The target was FAD assembly factor SdhE from Gammaproteobacteria.

Target sequence: MISNEERNRLCWRSRRGVLELDLLLGPFIQEMYEALTPEQRKTYALLLEQEDTDLLDWFARKKVAENDSLQKLVDIILDHA

Starting minibinder sequence: SMTWDEFKKLIDEGKIKLVPVGAPRPDDEPVDLGDVKESLEGATIRAIDLVEEDGKYYVIIYYDSKYGEPIMVRMEVSKEDLEKVKKILEANQ

The two are predicted to dock like this:
């Protein structure tokens, strides 16, 4: 069996304990991990390193992420929801 | 699940030896095997990874505690014992 440590780690990190984030991030990564490019998976890992308050603001479109790749991924996550 | 029951039996009977290593997050306290066993009673296992790094072998378990908290624990294992865990996981595929 080939272990998918990256997928499992990203799924685990996606559970933030904040209802709004858990409802967006959990289903997204579970359903979309294999459809993402390796580069998008790295960007997702970077997204998970951000503070919950920043994430909430981006997903509520109260602010735009400085990094274009992060903002594009925010848009993809919202479209998946 | 069937995989957890067989895995737990091997641990309880002493047929595999697992040594918890490090904290899964920077500010977490390291856990010992007794704490891991107690935590896994009634827990929901989400995933188990088998990892080789720098000539050492690890079992990584992702689970929800009895309080619903997502936990990841990393445990060092011998290569021989890793093969026992691998067979359990493959039988569950």

All structures, and the effect of each change on binding, were computed rather than measured.

## Mutant 1

F7→L/R25→K, made in the starting binder, gave a predicted loss of binding. Neither original residue had a steady contact with the target, and the mutant could not be placed on SdhE with confidence, so the contacts did not explain the result. The starting sequence remained the working design.

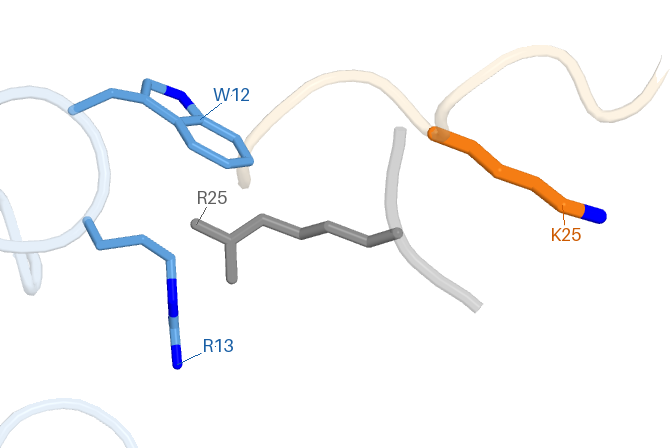
R25→K, overlaid on the earlier design's pose near target W12 and R13, with the old side chain in gray, the new one in orange and target residues in blue. Each close-up shows one of several predicted models, with close polar atoms joined by dashes; the text follows the consensus of the predictions, so the two can differ.

## Mutant 2

Predicted binding was reduced by D49→I/P70→Q, which was not kept. Binder D49, on strand 2, had hydrogen-bonded to target N8, which an isoleucine side chain cannot do. Binder P70, on strand 4, had rested against target R15 and formed a backbone hydrogen bond with target W12. No reliable complex emerged, and either change could have been responsible.

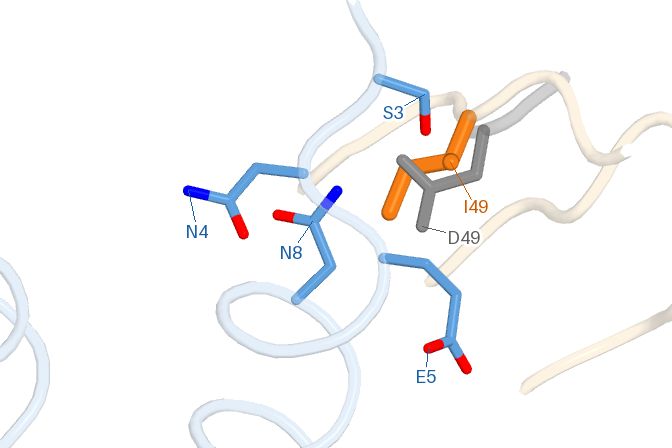
D49→I, overlaid on the earlier design's pose, with target S3, N4, E5 and N8.

## Mutant 3

D49→H/M72→W was predicted to be deleterious and was discarded. Binder D49 had lain against target E5 and N8, and binder M72, on strand 4, against target W12. The larger rings may have crowded these sites, although the mutant's binding mode was too uncertain to show this.

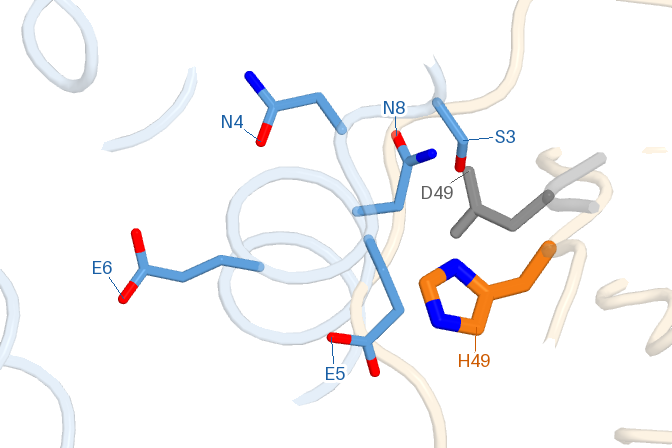
D49→H, superimposed on the earlier design's pose, beside target E5, E6 and N8.

## Mutant 4

The predicted effect of D49→Q/D64→T was negative, and the working design stood. Threonine removed the charge with which binder D64, on strand 3, had formed a salt bridge to target R15, while glutamine lengthened the side chain facing target N8. Both were plausible costs, but the new contacts could not be established.

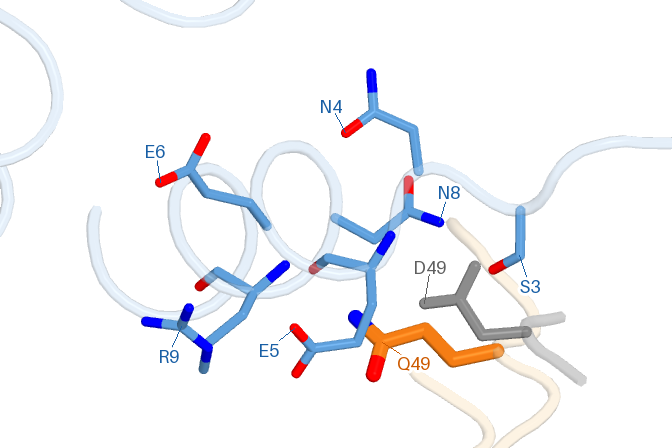
D49→Q, laid onto the earlier design's pose, near target E5, N8 and R9.

## Mutant 5

D64→E/I71→V produced a predicted loss and was dropped. Binder I71, on strand 4, had only grazed target W12. Glutamate preserved the charge at binder position 64, so the salt bridge to target R15 may also have depended on side-chain length, though there was no dependable structure in which to check this.

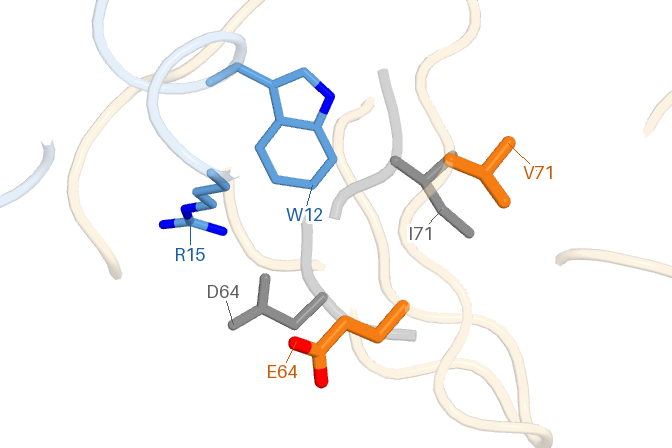
D64→E/I71→V with target W12 and R15.

## Mutant 6

With R25→L/E90→F, predicted binding was reduced, and neither change was retained. Binder R25, in a loop, and E90, on helix 3, had made no lasting contact with the target. The mutant's placement was uncertain, leaving the loss unexplained.

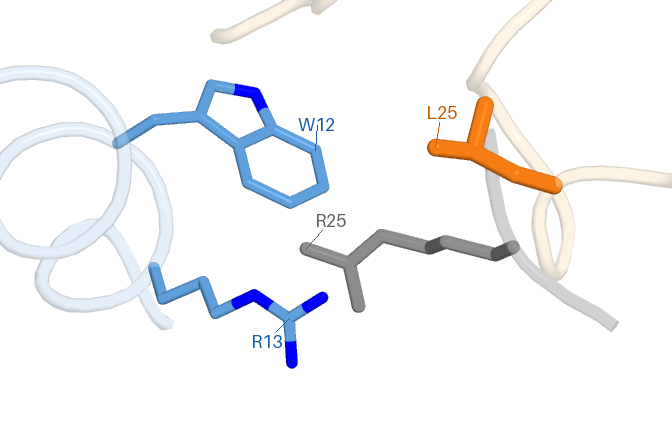
R25→L near target W12 and R13.

## Mutant 7

R25→L/D49→S was predicted to be deleterious and was set aside. No trustworthy complex was obtained, but serine may have been too short to reproduce the contacts of binder D49 with target E5 and N8. R25→L had also appeared in the preceding loss, so serine could not be singled out.

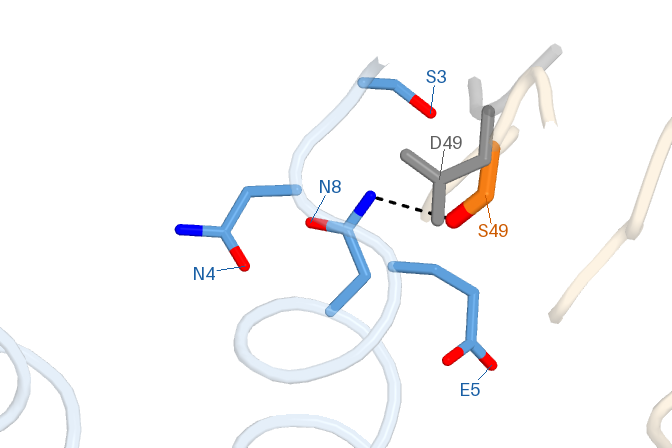
D49→S beside target S3, N4, E5 and N8.

## Mutant 8

P24→Y/I71→Y gave a large predicted gain and became the working design. Binder P24, on strand 1, had lacked a steady target contact, whereas Y24 lay against target W12. Binder Y71 formed a backbone hydrogen bond with W12, which I71 had only brushed, while the one from binder P70 disappeared.

A binder loop also joined the interface: P26 met target W12 and made a backbone hydrogen bond with target R13, and D28 formed a salt bridge to R13. Enclosing the broad tryptophan ring more fully and pairing the neighboring arginine probably both helped, but the two tyrosines' contributions could not be separated.

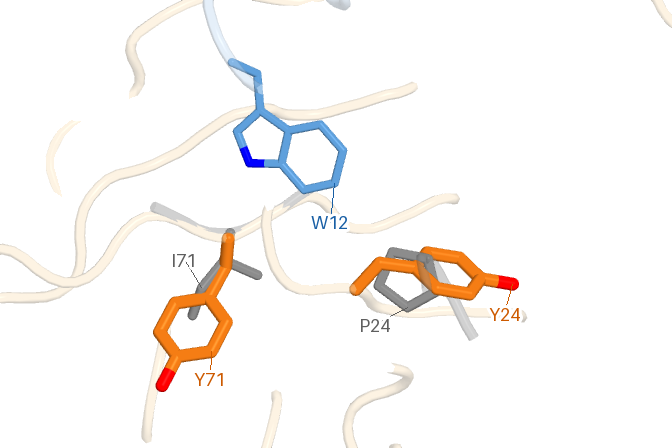
P24→Y/I71→Y with target W12.

## Mutant 9

Predicted binding was greatly reduced by P70→Q/L89→I, which was rejected. Binder P70 had sat against target R15, while binder L89, on helix 3, had made only marginal contact with target M1. The mutant had no well-defined binding mode. P70→Q had now featured in two losses, suggesting that the rigid proline helped to shape strand 4 for the target.

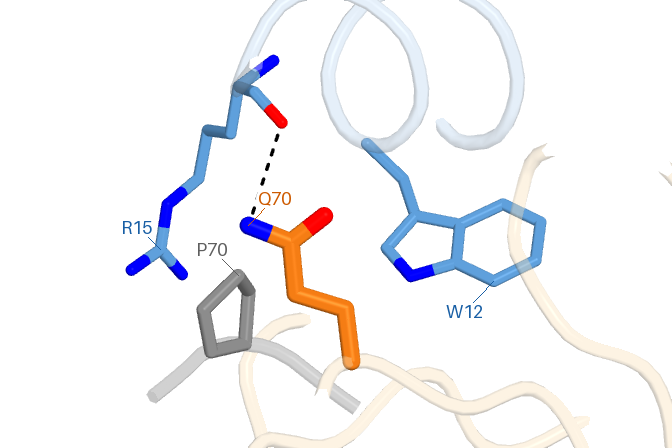
P70→Q near target W12 and R15.

## Mutant 10

R46→N/D49→N improved predicted binding, and both changes entered the working design. Binder N46, on strand 2, lightly touched target R15, where R46 had held no steady contact. Like the aspartate before it, binder N49 hydrogen-bonded to target S3 and N8 and lay against E5, with its bond to S3 going to the backbone.

Neutral amides may have eased repulsion between binder D49 and target E5, and between binder R46 and target R15, which had been close in the starting design. Neither change was tested alone.

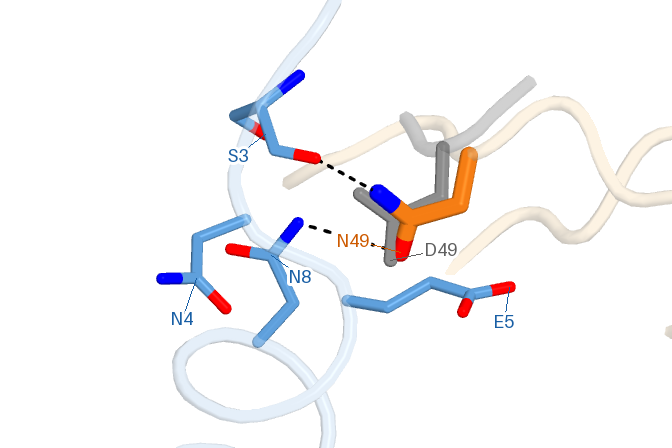
D49→N with target S3, N4, E5 and N8.

## Mutant 11

I48→V/K86→A was predicted to be neutral and was not adopted. Binder position 48, on strand 2, exchanged glancing contacts with target M1, I2 and S3 for one with N8. On binder helix 3, A86 lost the lysine's contact with target I2, and L89 lost its contact with target M1, suggesting that these contacts contributed little.

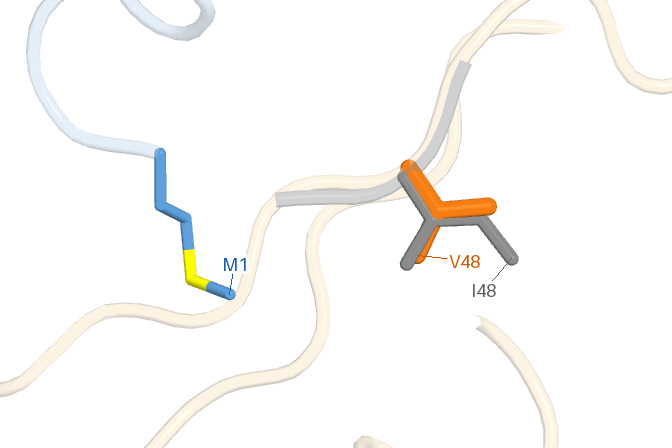
I48→V near target M1.

## Mutant 12

A large predicted loss followed P26→L/K86→L, so the working design was kept. Binder L86 preserved the contact with target I2. Binder L26, however, lay against target R15 and R16, giving up the proline's contacts with W12 and R13.

Binder Y24 also parted from target W12, Y62 from target R9, and G68 lost its backbone hydrogen bond to target R15. New contacts, including a salt bridge from binder D27 to target R13, did not compensate. The proline may have held the loop in register around W12.

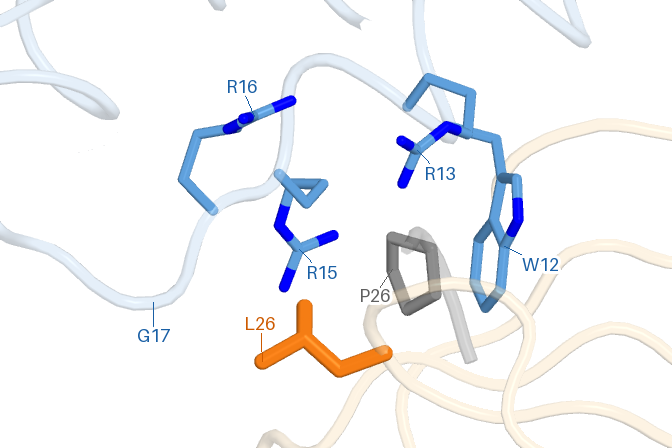
P26→L among target W12, R13, R15 and R16.

## Mutant 13

For R25→W/M72→I, the predicted effect was strongly negative, and the pair was discarded. Binder W25 made no steady contact, whereas R25 had skimmed target W12. Binder I72 still met W12, as N46 and P70 now did, but Y24 lost it, and the backbone bond from binder G68 to target R15 broke. The arrangement around W12 seemed to matter more than simply touching it.

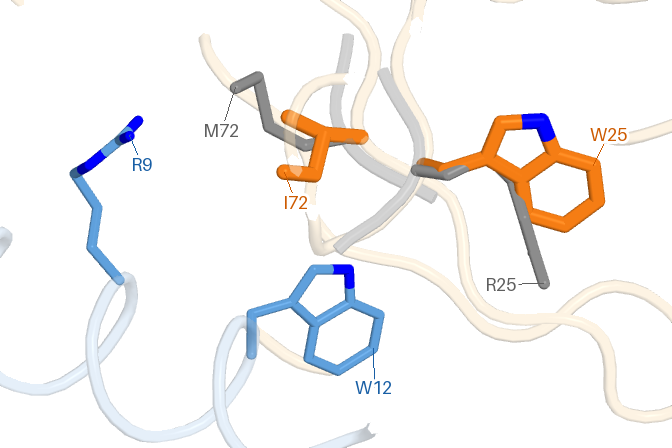
R25→W/M72→I with target R9 and W12.

## Mutant 14

V51→S/Y62→D was predicted to be highly deleterious and was not carried forward. Binder V51, on strand 2, had scarcely reached target E5, but binder Y62, on strand 3, had spanned target N8, R9 and W12. Trading that broad ring for a short, charged side chain was the likelier cause, although the mutant could not be reliably positioned.

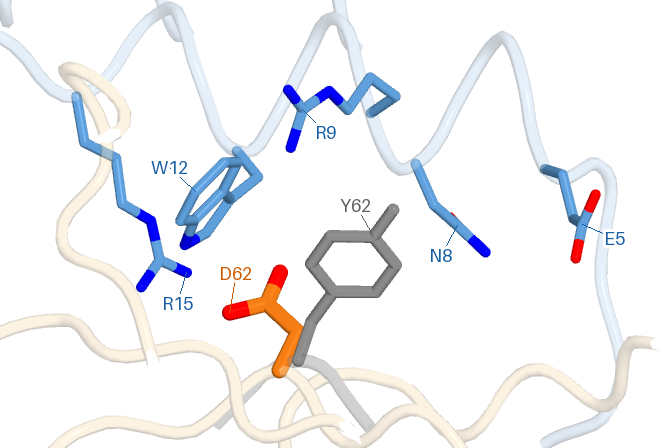
Y62→D beside target N8, R9 and W12.

## Mutant 15

P26→R/M72→F sharply reduced predicted binding and was rejected. Binder F72 kept the contact with target W12. Binder R26 touched target G17 and brought its positive charge close to target R15, a probable source of repulsion. As in mutant 12, binder Y24, Y62 and G68 lost their respective contacts with target W12, R9 and R15, which pointed to removal of the proline as a shared cause.

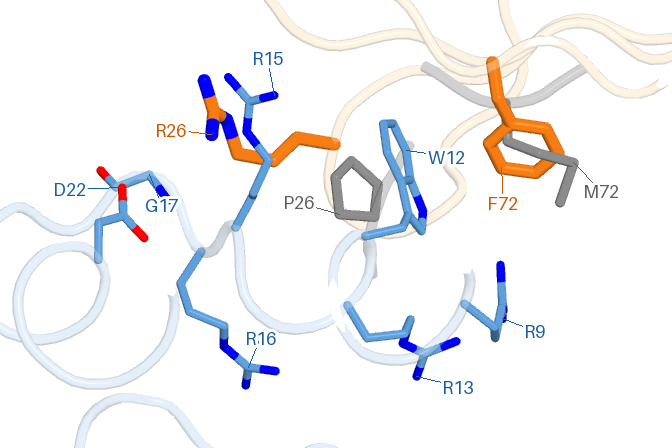
P26→R/M72→F among target W12, R13, R15 and G17.

## Mutant 16

D27→E/L89→Y brought a large predicted loss and was dropped. Binder Y89 kept the leucine's contacts with target M1 and I2, and binder I48 gained a backbone hydrogen bond to M1. In the binder loop, D27 had grazed target R13, whereas E27 approached the like-charged target D52. This repulsion may have contributed, along with the loss of backbone bonds from binder G68 and Y71 to target R15 and W12.

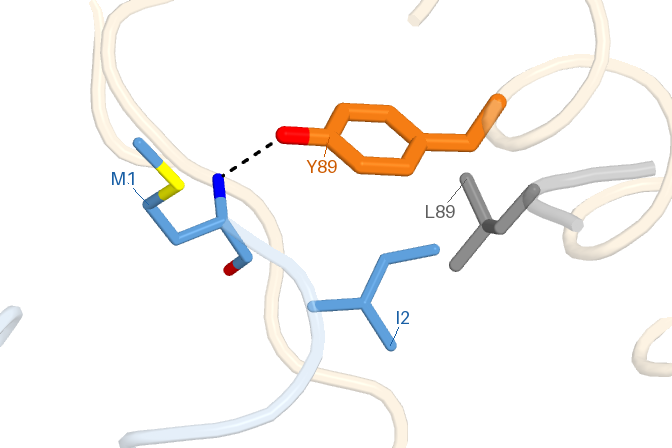
L89→Y with target M1 and I2.

## Mutant 17

Predicted binding was essentially unchanged by V51→N/K86→I, and the working design was retained. Binder N51, like the valine, only brushed target E5. Binder I86 lost the contact with target I2, which again appeared dispensable.

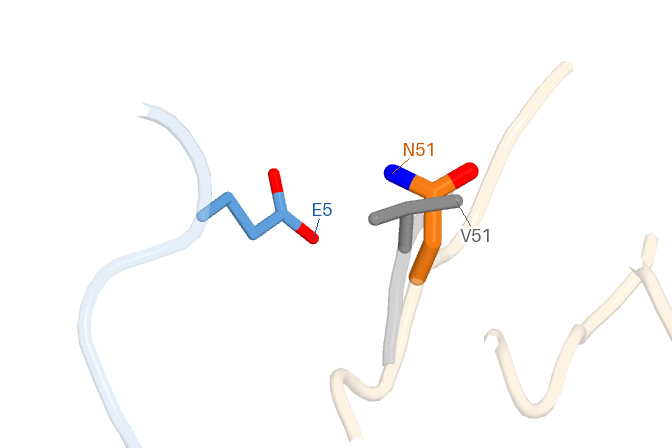
V51→N near target E5.

## Final design and target preferences

The best design overall was mutant 10, which carried P24→Y/R46→N/D49→N/I71→Y. It showed a large predicted gain over the starting binder, and its interface was modelled with confidence.

Final sequence: SMTWDEFKKLIDEGKIKLVPVGAYRPDDEPVDLGDVKESLEGATINAINLVEEDGKYYVIIYYDSKYGEPYMVRMEVSKEDLEKVKKILEANQ

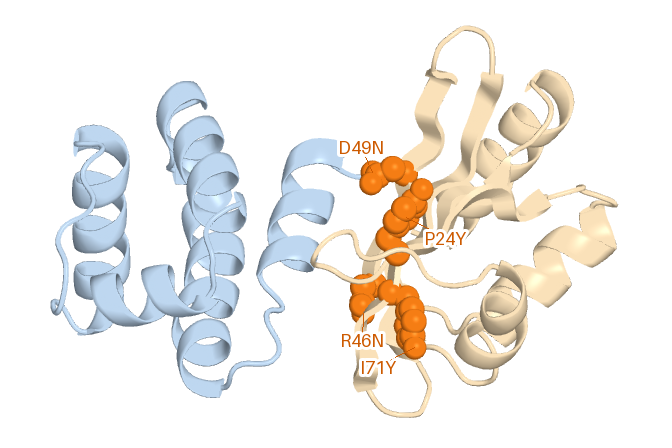
The whole final complex, with the target in pale blue, the binder in pale orange and side chains that differ from the start as orange spheres.

The predictions favored a binder that surrounded target W12 with aromatic and nonpolar side chains, here Y24, P26, Y62 and M72. Backbone hydrogen bonds from binder Y71, P26 and G68 secured target W12, R13 and R15, respectively. Aspartates suited the arginines, with binder D28 pairing with target R9 and R13, and binder D64 with target R15. Neutral asparagines were favored together at binder positions 46 and 49, the latter hydrogen-bonding to target S3 and N8 beside the acidic E5. Binder K86, L89 and E90 covered target M1 and I2, although position 86 appeared tolerant.

Because changes came in pairs, preferences at single positions remained inferences. With that limit, the predictions argued against replacing binder P26, P70, Y62, D64 or M72, and against placing like charges near target R15 or D52. They also disfavored gaining new contacts at the expense of those between binder Y24 and target W12 or binder G68 and target R15.